# Editing an antibody Fv against a Bacilli group-specific protein

The target was a group-specific protein from Bacilli, possibly a single domain of it.

Target sequence: MESQIIEQIKLKIKAFDDNKIFYDLDNLVTITSFSKGHIMNAFFNDSRFRKIRRKIGRKWIFPVQETNTFLKQWILEQPNE

Starting Fv: VH: EVQLVQSGAEVKKPGSSVKVSCKASGYTFNYYAMNWVRQAPGQGLEWMGEIDLIDGDTFYAQKFQGRVTITADKSTSTAYMELSSLRSEDTAVYYCARTLEPISDKFYLLYWGQGTTVTVSS VL: DIQMTQSPSSLSASVGDRVTITCRISENAGNNLAWYQQKPGKAPKLLIYAADNLEDGVPSRFSGSGSGTDFTLTISSLQPEDFATYYCQHSNEKAWTFGQGTKLEIK

Backbone model:
């Protein structure tokens, strides 16, 4: 009973994270581990990312699925040091 | 080093317009937002508006909506603020200021121009 | 519309004093609050951003605290160069506002 309740809570927490529709800018910094300056230099103005990024009023937002797909491809394009 | 150099002092008559320039150097102009803030004699700071150079979007304080126009020339790294239908209460020092971080939706103002005094009198 | 109220509007203090200035915001700002210092005839200078982050080059006697609606700027040991006017600032998706300012004078 109690261990099943704990497991249901864990599944609900994971489902909530998986159901996030948009990243905000702080989320983008966190998921990339890049500073805002690095994001700007790296991909913020990439022609593909310009089609993904959105602005509502003064707030930047980023569709999660499209952003994740872009980042996975983009990282494979970066040089191996 | 980051520098914001503004145009010189202006004396204007009521009903006219003024256009203040702010030339930026020492950083990538298109990465940041540029803000305009004014201060009447003996008064506090008053935000007028901004231009986000990433996408060219402008946002104006409600008080100035319809009278203020903020523009930029990316080729010269220069921002402009034009205020129309001037009144005596528009007498103030006008500042340009750049945001702390690129790609910011929390607009903290790190670098400031030297200020431009605009005097509106008959 | 954002309403911002600083307290006090002015104060007199001596060199070496501990000074606190408060800023109250009419909405929950989270940590989105900055403090600026302005000396006569000069542009404002950013001291503190995101409530408690000290900007580079700002002396460590300055500190910020608070979250939500109530914020505090503290000067732990007042120096002669700290006599100035101090402003808090907040913005959201639609609005951008300074507090009315707090004038700090030498006693």
């Amino acid at each position: 009973m109690e261990s099943q309740i704990i497991e249901q809570i864990k599944l609900k927490i994971k489902a909530f994270d998986d159901n996030k529709i948009f990243y905000d800018l702080d989320n983008l910094v966190t998921i990339t581990s890049f500073s805002k300056g690095h994001i700007m230099n790296a991909f913020f103005n990439d022609s593909r990312f310009r089609k993904i990024r959105r602005k509502i009023g003064r707030k930047w937002i980023f569709p999660v699925q499209e952003t994740n797909t872009f980042l996975k491809q983009w990282i494979l394009e970066q040089p191996n040091e | 080093e980051v520098q914001l150099v503004q145009s010189g002092a202006e004396v204007k008559k009521p009903g006219s317009s003024v256009k203040v320039s702010c030339k930026a150097s020492g950083y990538t102009f298109n990465y940041y937002a540029m803000n305009w803030v004014r201060q009447a004699p003996g008064q506090g700071l008053e935000w007028m508006g901004e231009i986000d150079l990433i996408d060219g979007d402008t946002f104006y304080a409600q008080k100035f909506q319809g009278r203020v126009t903020i523009t930029a020339d990316k080729s010269t790294s220069t921002a402009y603020m034009e205020l129309s239908s001037l009144r005596s209460e528009d007498t103030a020092v006008y500042y340009c200021a750049r945001t702390l971080e690129p790609i910011s939706d929390k607009f903290y103002l790190l670098y400031w121009g030297q200020g431009t005094t605009v005097t509106v009198s008959s | 519309d954002i309403q911002m109220t600083q307290s006090p509007s002015s104060l007199s203090a001596s060199v070496g004093d501990r000074v606190t200035i408060t800023c109250r915001i009419s909405e929950n700002a989270g940590n989105n609050l900055a403090w600026y210092q302005q000396k006569p005839g000069k542009a404002p200078k950013l001291l503190i951003y995101a409530a408690d982050n000290l900007e580079d080059g700002v002396p460590s006697r300055f500190s910020g605290s608070g979250s939500g609606t109530d914020f505090t700027l503290t000067i732990s040991s007042l120096q002669p160069e700290d006599f100035a006017t101090y402003y808090c600032q907040h913005s959201n998706e639609k609005a951008w506002t300074f507090g009315q300012g707090t004038k700090l004078e030498i006693k």

The site combined a hydrophobic patch (Leu25, Ile39, Met40, Phe44, Trp60) with basic residues (Lys36, Lys55, Arg58, Lys59), along with Asp26 and Asn41. Numbering was sequential along each chain, and binder residues are marked heavy or light.

All structures and binding effects here were model predictions, and none should be taken as an experimental result. Each step made one edit to the template, meaning the best design up to that point.

## CDR-H2 and the Arg58 surroundings

Step 1 was heavy D57V, at an aspartate that only grazed target Lys55. The predicted effect was that binding became neither stronger nor weaker. Valine made no stable contact, and the acid had apparently contributed little. The template stayed.

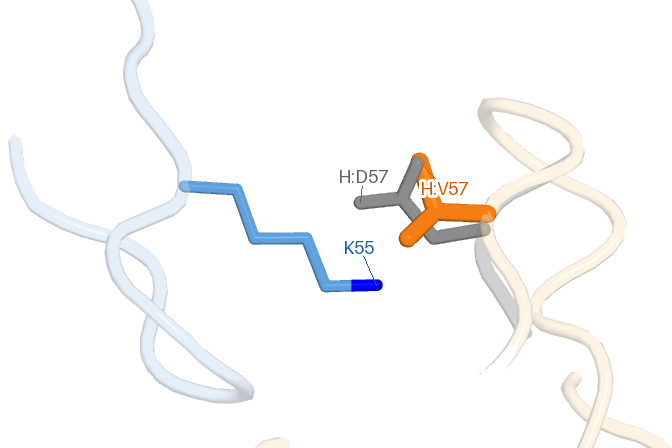
Heavy D57V beside target Lys55, with the old side chain gray, the new one orange and target residues blue. Only one of the repeated predictions is pictured each time, with dashes for its possible hydrogen bonds; the description keeps to bonds found in a majority of the models.

In step 2, heavy E50S replaced a glutamate that formed a salt bridge with target Arg58. The predicted interface was about as good as the template's, so the edit was not kept. Serine hardly reached Arg58, suggesting that the bridge was dispensable.

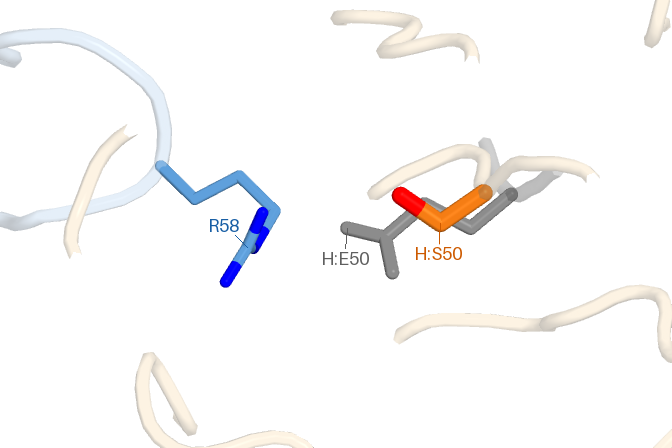
Heavy E50S near target Arg58.

Step 3, heavy I54A, shortened an isoleucine resting against target Met40, Phe44 and Trp60. This reduced predicted binding and was dropped. Alanine only brushed the patch, probably burying too little hydrophobic surface.

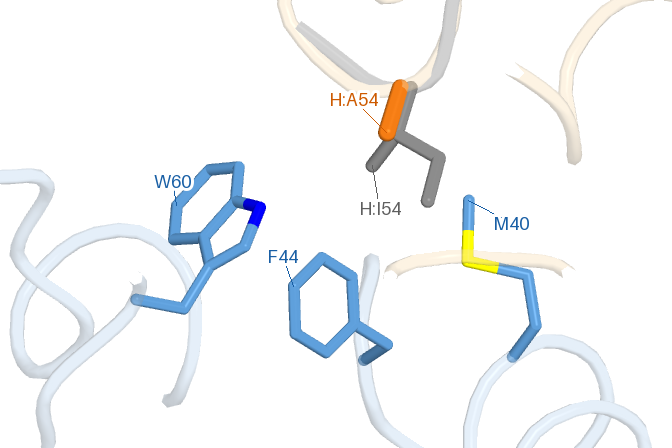
Heavy I54A with target Met40, Phe44 and Trp60, the old binder overlaid on the new pose.

Step 4 put heavy F107R into CDR-H3, where phenylalanine lay against target Arg58. Modelled binding was flat, and the template stood. Arginine still contacted Arg58 but brought positive charge close to it and to target Lys55. Heavy Glu50 traded its salt bridge for packing, while heavy Asp105 gained a hydrogen bond to the target Trp60 backbone. Gains and losses may have cancelled.

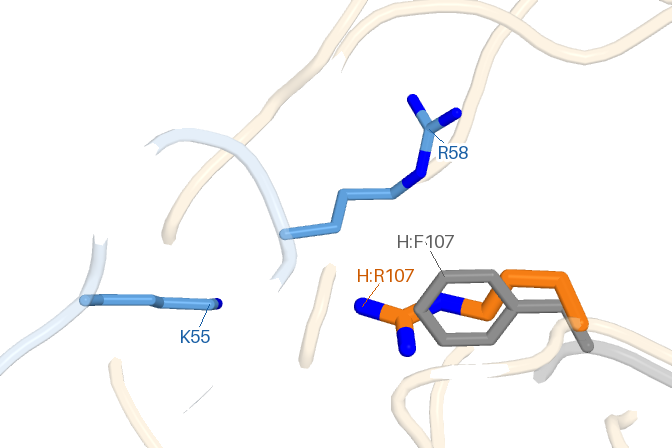
Heavy F107R with target Lys55 and Arg58.

Step 5, heavy I54T, returned to the isoleucine on target Met40, Phe44 and Trp60. With threonine in place, predicted binding was weaker, and the edit was discarded. Only the Met40 packing remained. As with alanine, a smaller, less hydrophobic side chain seemed unable to cover the patch.

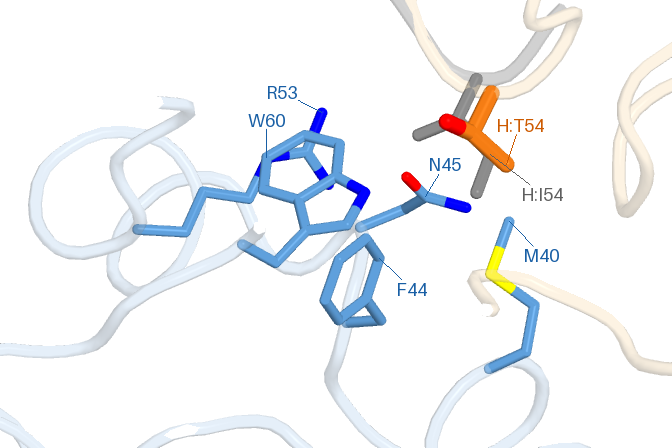
Heavy I54T with target Met40, Phe44, Asn45, Arg53 and Trp60.

Step 6, heavy E50Q, neutralized the glutamate paired with target Arg58. The expected effect on binding was negligible, and the template stayed. Glutamine scarcely touched Arg58, and the bridge from heavy Lys106 to target Asp26 also disappeared. Together with serine, this suggested that heavy position 50 did not need a charge.

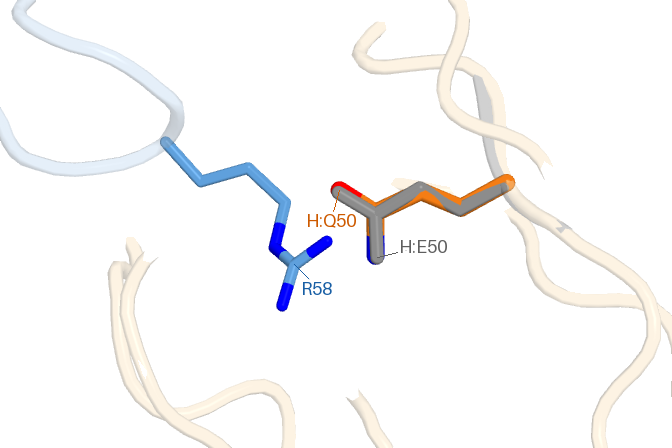
Heavy E50Q near target Arg58, the old binder overlaid on the new pose.

## CDR-H1 and CDR-H3

Step 7 was heavy Y31K. The tyrosine leaned on target Met40 and hydrogen-bonded to target Asn41. The predicted interface was worse than the template's, so tyrosine stayed. Lysine kept both interactions, leaving the loss unexplained by contacts alone. A rigid ring may have suited this surface better than a flexible chain.

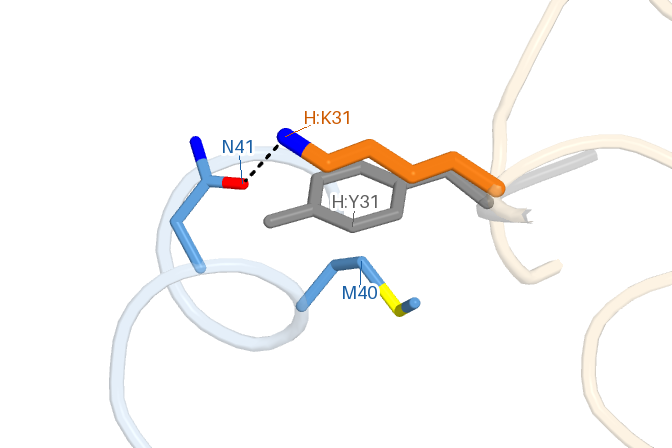
Heavy Y31K with target Met40 and Asn41.

In step 8, heavy S104L enlarged a serine that just skimmed target Leu25. It sharply reduced predicted binding and was rejected. Leucine reached target Trp60, but heavy Ile103 lost target Ile39, heavy Lys106 lost target Asp26, and light Ala95 lost its backbone hydrogen bond to target Arg58. The added bulk probably displaced the loop.

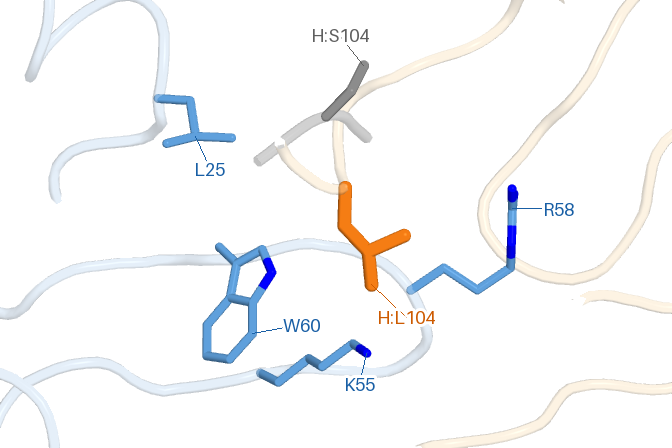
Heavy S104L with target Leu25, Lys55, Arg58 and Trp60.

Step 9, heavy F107D, again replaced the ring lying against target Arg58. Modelled binding went up, and this design became the template. Aspartate made no stable contact itself. Heavy Glu50 gained packing against Arg58, while light Ala95 lost its hydrogen bond there. Negative charge may have complemented the basic surface from a distance, although arginine's neutral result implied that charge was not the whole explanation.

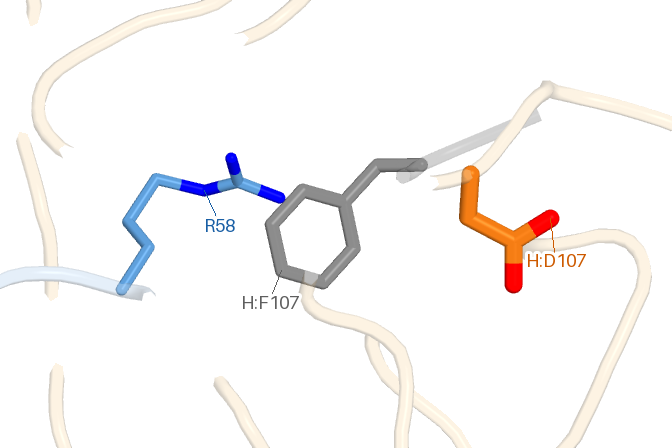
Heavy F107D near target Arg58.

## CDR-L3 and CDR-H2 around Arg58

Step 10 was light N92Y, at an asparagine with a backbone hydrogen bond to target Arg58. With tyrosine in place, predicted binding was weaker, and the edit was dropped. Tyrosine only grazed Arg58, and light Glu93 lost its backbone bond to it. Heavy Trp47 gained contact with Arg58 and heavy Asp105 bridged to target Lys59, but heavy Lys106 lost target Asp26. The ring probably disturbed CDR-L3's alignment.

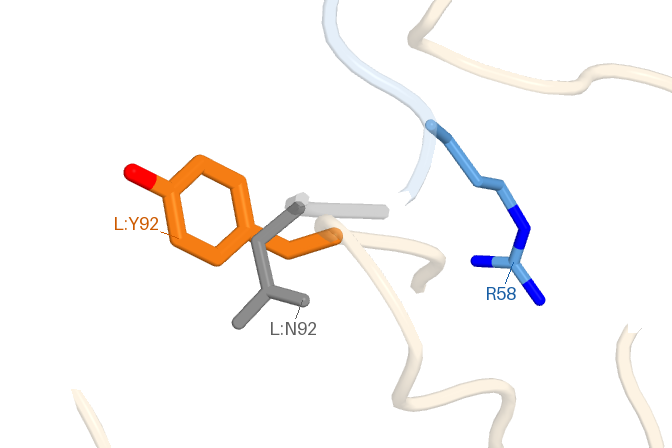
Light N92Y near target Arg58.

Step 11, heavy F59D, replaced a phenylalanine covering target Gly57 and Arg58. The predicted effect was weaker binding, so the template held. Aspartate touched only Arg58, without a salt bridge. Heavy Asp57 lost a bridge it had by then formed with target Lys55, and heavy Glu101 lost packing against target Lys36. A flat ring seemed to suit this spot better than added charge.

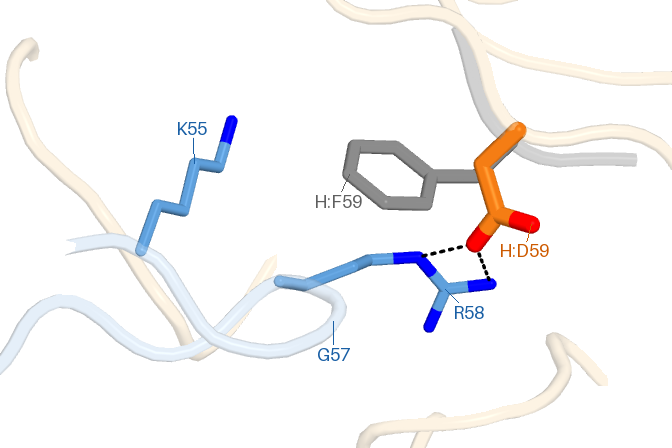
Heavy F59D with target Lys55, Gly57 and Arg58.

In step 12, light K94R exchanged a lysine that made only glancing contact with target Arg58. The predicted interface was better, and the edit joined heavy F107D in the template. Arginine's contact was equally marginal, so the contacts did not explain the gain.

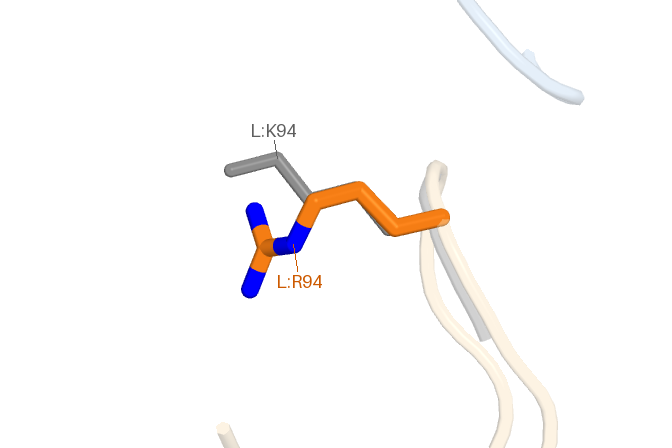
Light K94R, with no target residue close enough to be drawn.

## The heavy loops on the helical face

Step 13 was heavy P102D, at a proline set against target Lys36. It greatly reduced predicted binding and was discarded. Aspartate contacted target Met40 instead of pairing with the lysine. Heavy Glu101 lost its packing against Lys36, as did heavy Asp105 against target Trp60. Proline's constrained backbone had probably held CDR-H3 in shape.

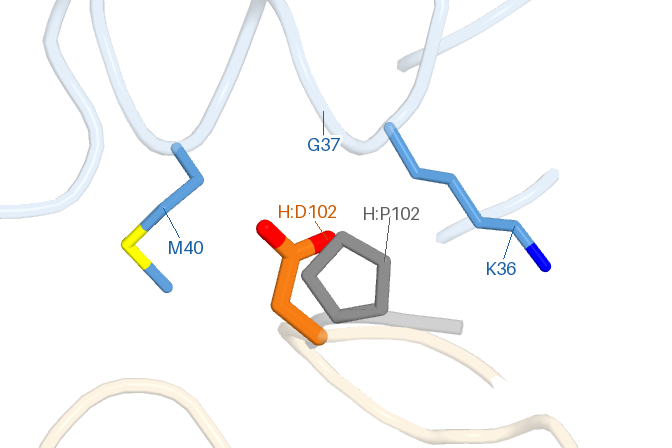
Heavy P102D with target Lys36, Gly37 and Met40.

Step 14, heavy Y31L, replaced the tyrosine that touched target Met40 and Asn41 and hydrogen-bonded to the latter. Modelled binding fell steeply, and tyrosine stayed. Leucine held only Met40. Heavy Ile103 lost target Ile39, and heavy Asp105 shifted from target Trp60 to Arg58. Taken with the lysine result, this suggested that both the ring and the hydrogen bond mattered.

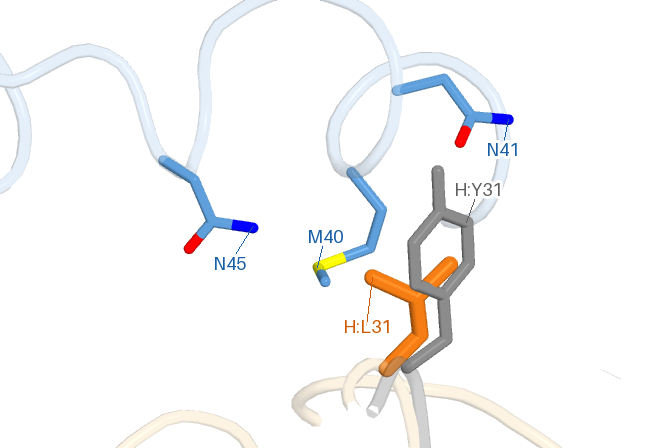
Heavy Y31L with target Met40, Asn41 and Asn45.

Step 15, heavy I103F, enlarged an isoleucine nestled among target Leu25, Ile39, Met40 and Phe44. With phenylalanine in place, predicted binding was far weaker, and the edit was rejected. The ring reached target Lys36 and Trp60 but lost Ile39. Heavy Asp105 moved from Trp60 to target Arg58, and heavy Lys106 lost target Asp26. The ring was probably too bulky to seat properly.

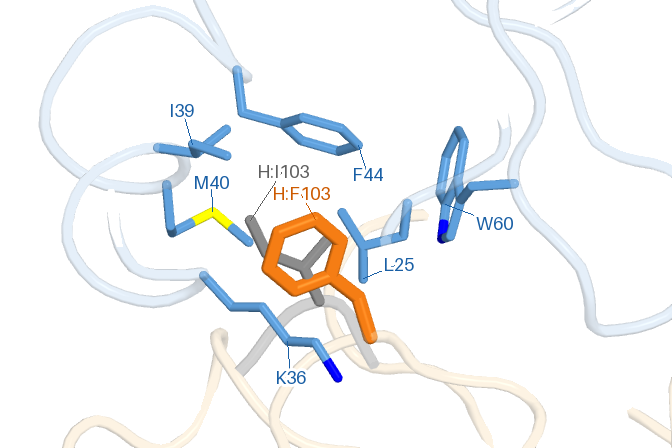
Heavy I103F with target Leu25, Lys36, Ile39, Met40, Phe44 and Trp60.

In step 16, heavy E101D shortened a glutamate that lay along target Lys36 and formed a salt bridge with it. The expected effect was little or no change in binding, and the template stayed. Aspartate preserved both interactions, although heavy Asp105 lost its hold on target Trp60. Either acid apparently reached the lysine.

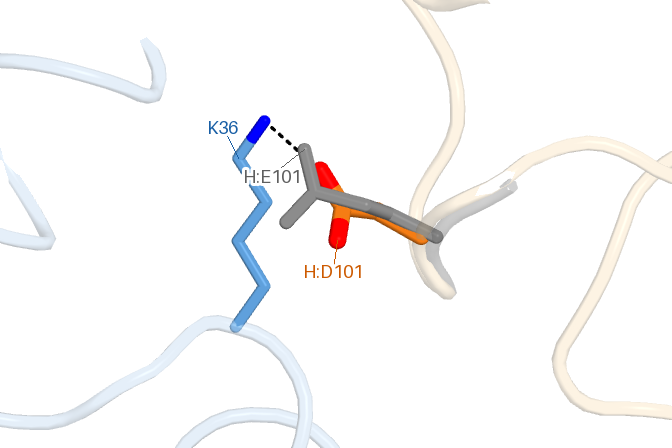
Heavy E101D with target Lys36.

## Backbone contacts from Arg58 to Trp60

Step 17 was heavy D105I. In the template, this aspartate made a backbone hydrogen bond to target Arg58, sat against target Lys59 and Trp60, and hydrogen-bonded to the Trp60 backbone. The predicted interface was much worse, so the edit was dropped. Isoleucine made no stable contact, and a new hydrogen bond from heavy Asp52 to Trp60 did not compensate. This stretch of exposed backbone probably needed a small polar partner.

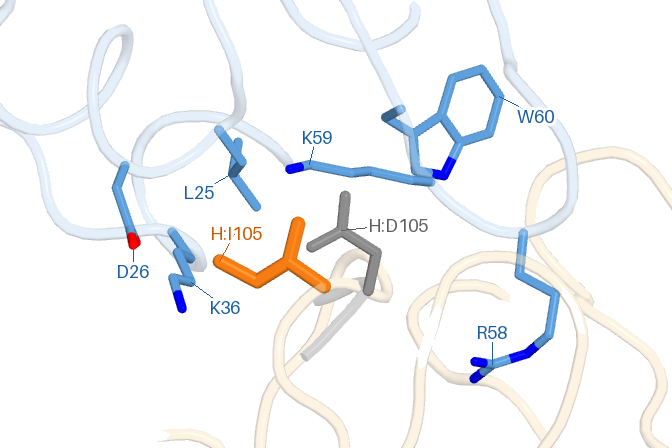
Heavy D105I with target Leu25, Asp26, Lys36, Arg58, Lys59 and Trp60.

Step 18, light E93K, reversed the charge of a residue whose backbone hydrogen-bonded to that of target Arg58. It reduced predicted binding and was not kept. That bond survived and heavy Asp107 gained a salt bridge to Arg58, but heavy Asp105 lost its Arg58 bond and its packing against target Trp60. Positive charge may have been unwelcome here beside target Arg58 and Lys59.

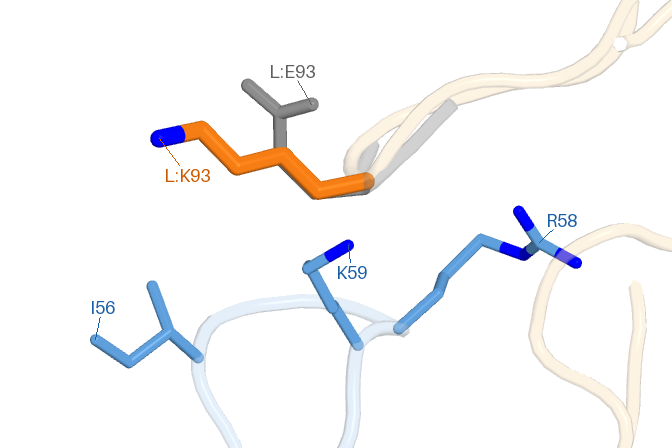
Light E93K with target Ile56, Arg58 and Lys59.

## What the target wanted

The best design carried heavy F107D and light K94R. It was predicted to bind better than the starting Fv, with a confidently modelled interface.

Final Fv: VH: EVQLVQSGAEVKKPGSSVKVSCKASGYTFNYYAMNWVRQAPGQGLEWMGEIDLIDGDTFYAQKFQGRVTITADKSTSTAYMELSSLRSEDTAVYYCARTLEPISDKDYLLYWGQGTTVTVSS VL: DIQMTQSPSSLSASVGDRVTITCRISENAGNNLAWYQQKPGKAPKLLIYAADNLEDGVPSRFSGSGSGTDFTLTISSLQPEDFATYYCQHSNERAWTFGQGTKLEIK

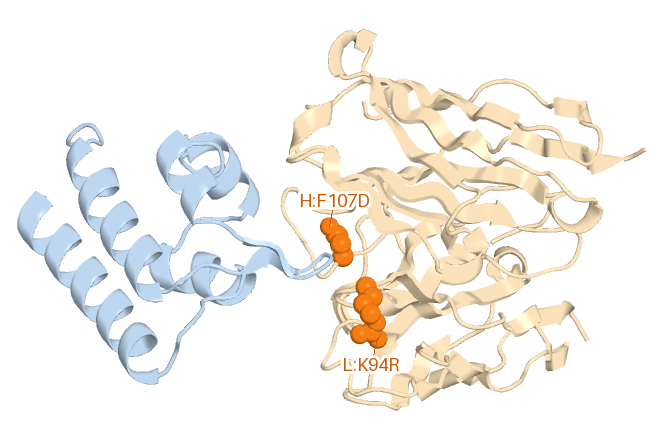
The whole final complex, with the target pale blue, the binder pale orange and side chains that differ from the start as orange spheres.

The predictions favored closely fitted hydrophobic contacts around target Met40 and Phe44, carried by heavy Ile54 and Ile103, with heavy Tyr31 adding a ring and a hydrogen bond to target Asn41. Heavy Pro102 and a small residue at heavy 104 appeared to preserve the shape of CDR-H3.

Along target Gly57 to Trp60, they favored aromatic heavy Phe59, polar heavy Asp105, and light Asn92 and Glu93 with their backbone hydrogen bonds. Aspartate was preferred at heavy 107 and, for unclear reasons, arginine at light 94. Either acid served at heavy 101, while heavy 50 and 57 tolerated neutral replacements in the starting design.

The changes to avoid, by these predictions, were shrinking heavy 54, adding bulk at heavy 103, heavy 104 or light 92, making heavy 105 hydrophobic, making light 93 positive, and giving up the rings at heavy 31, 59 or 102.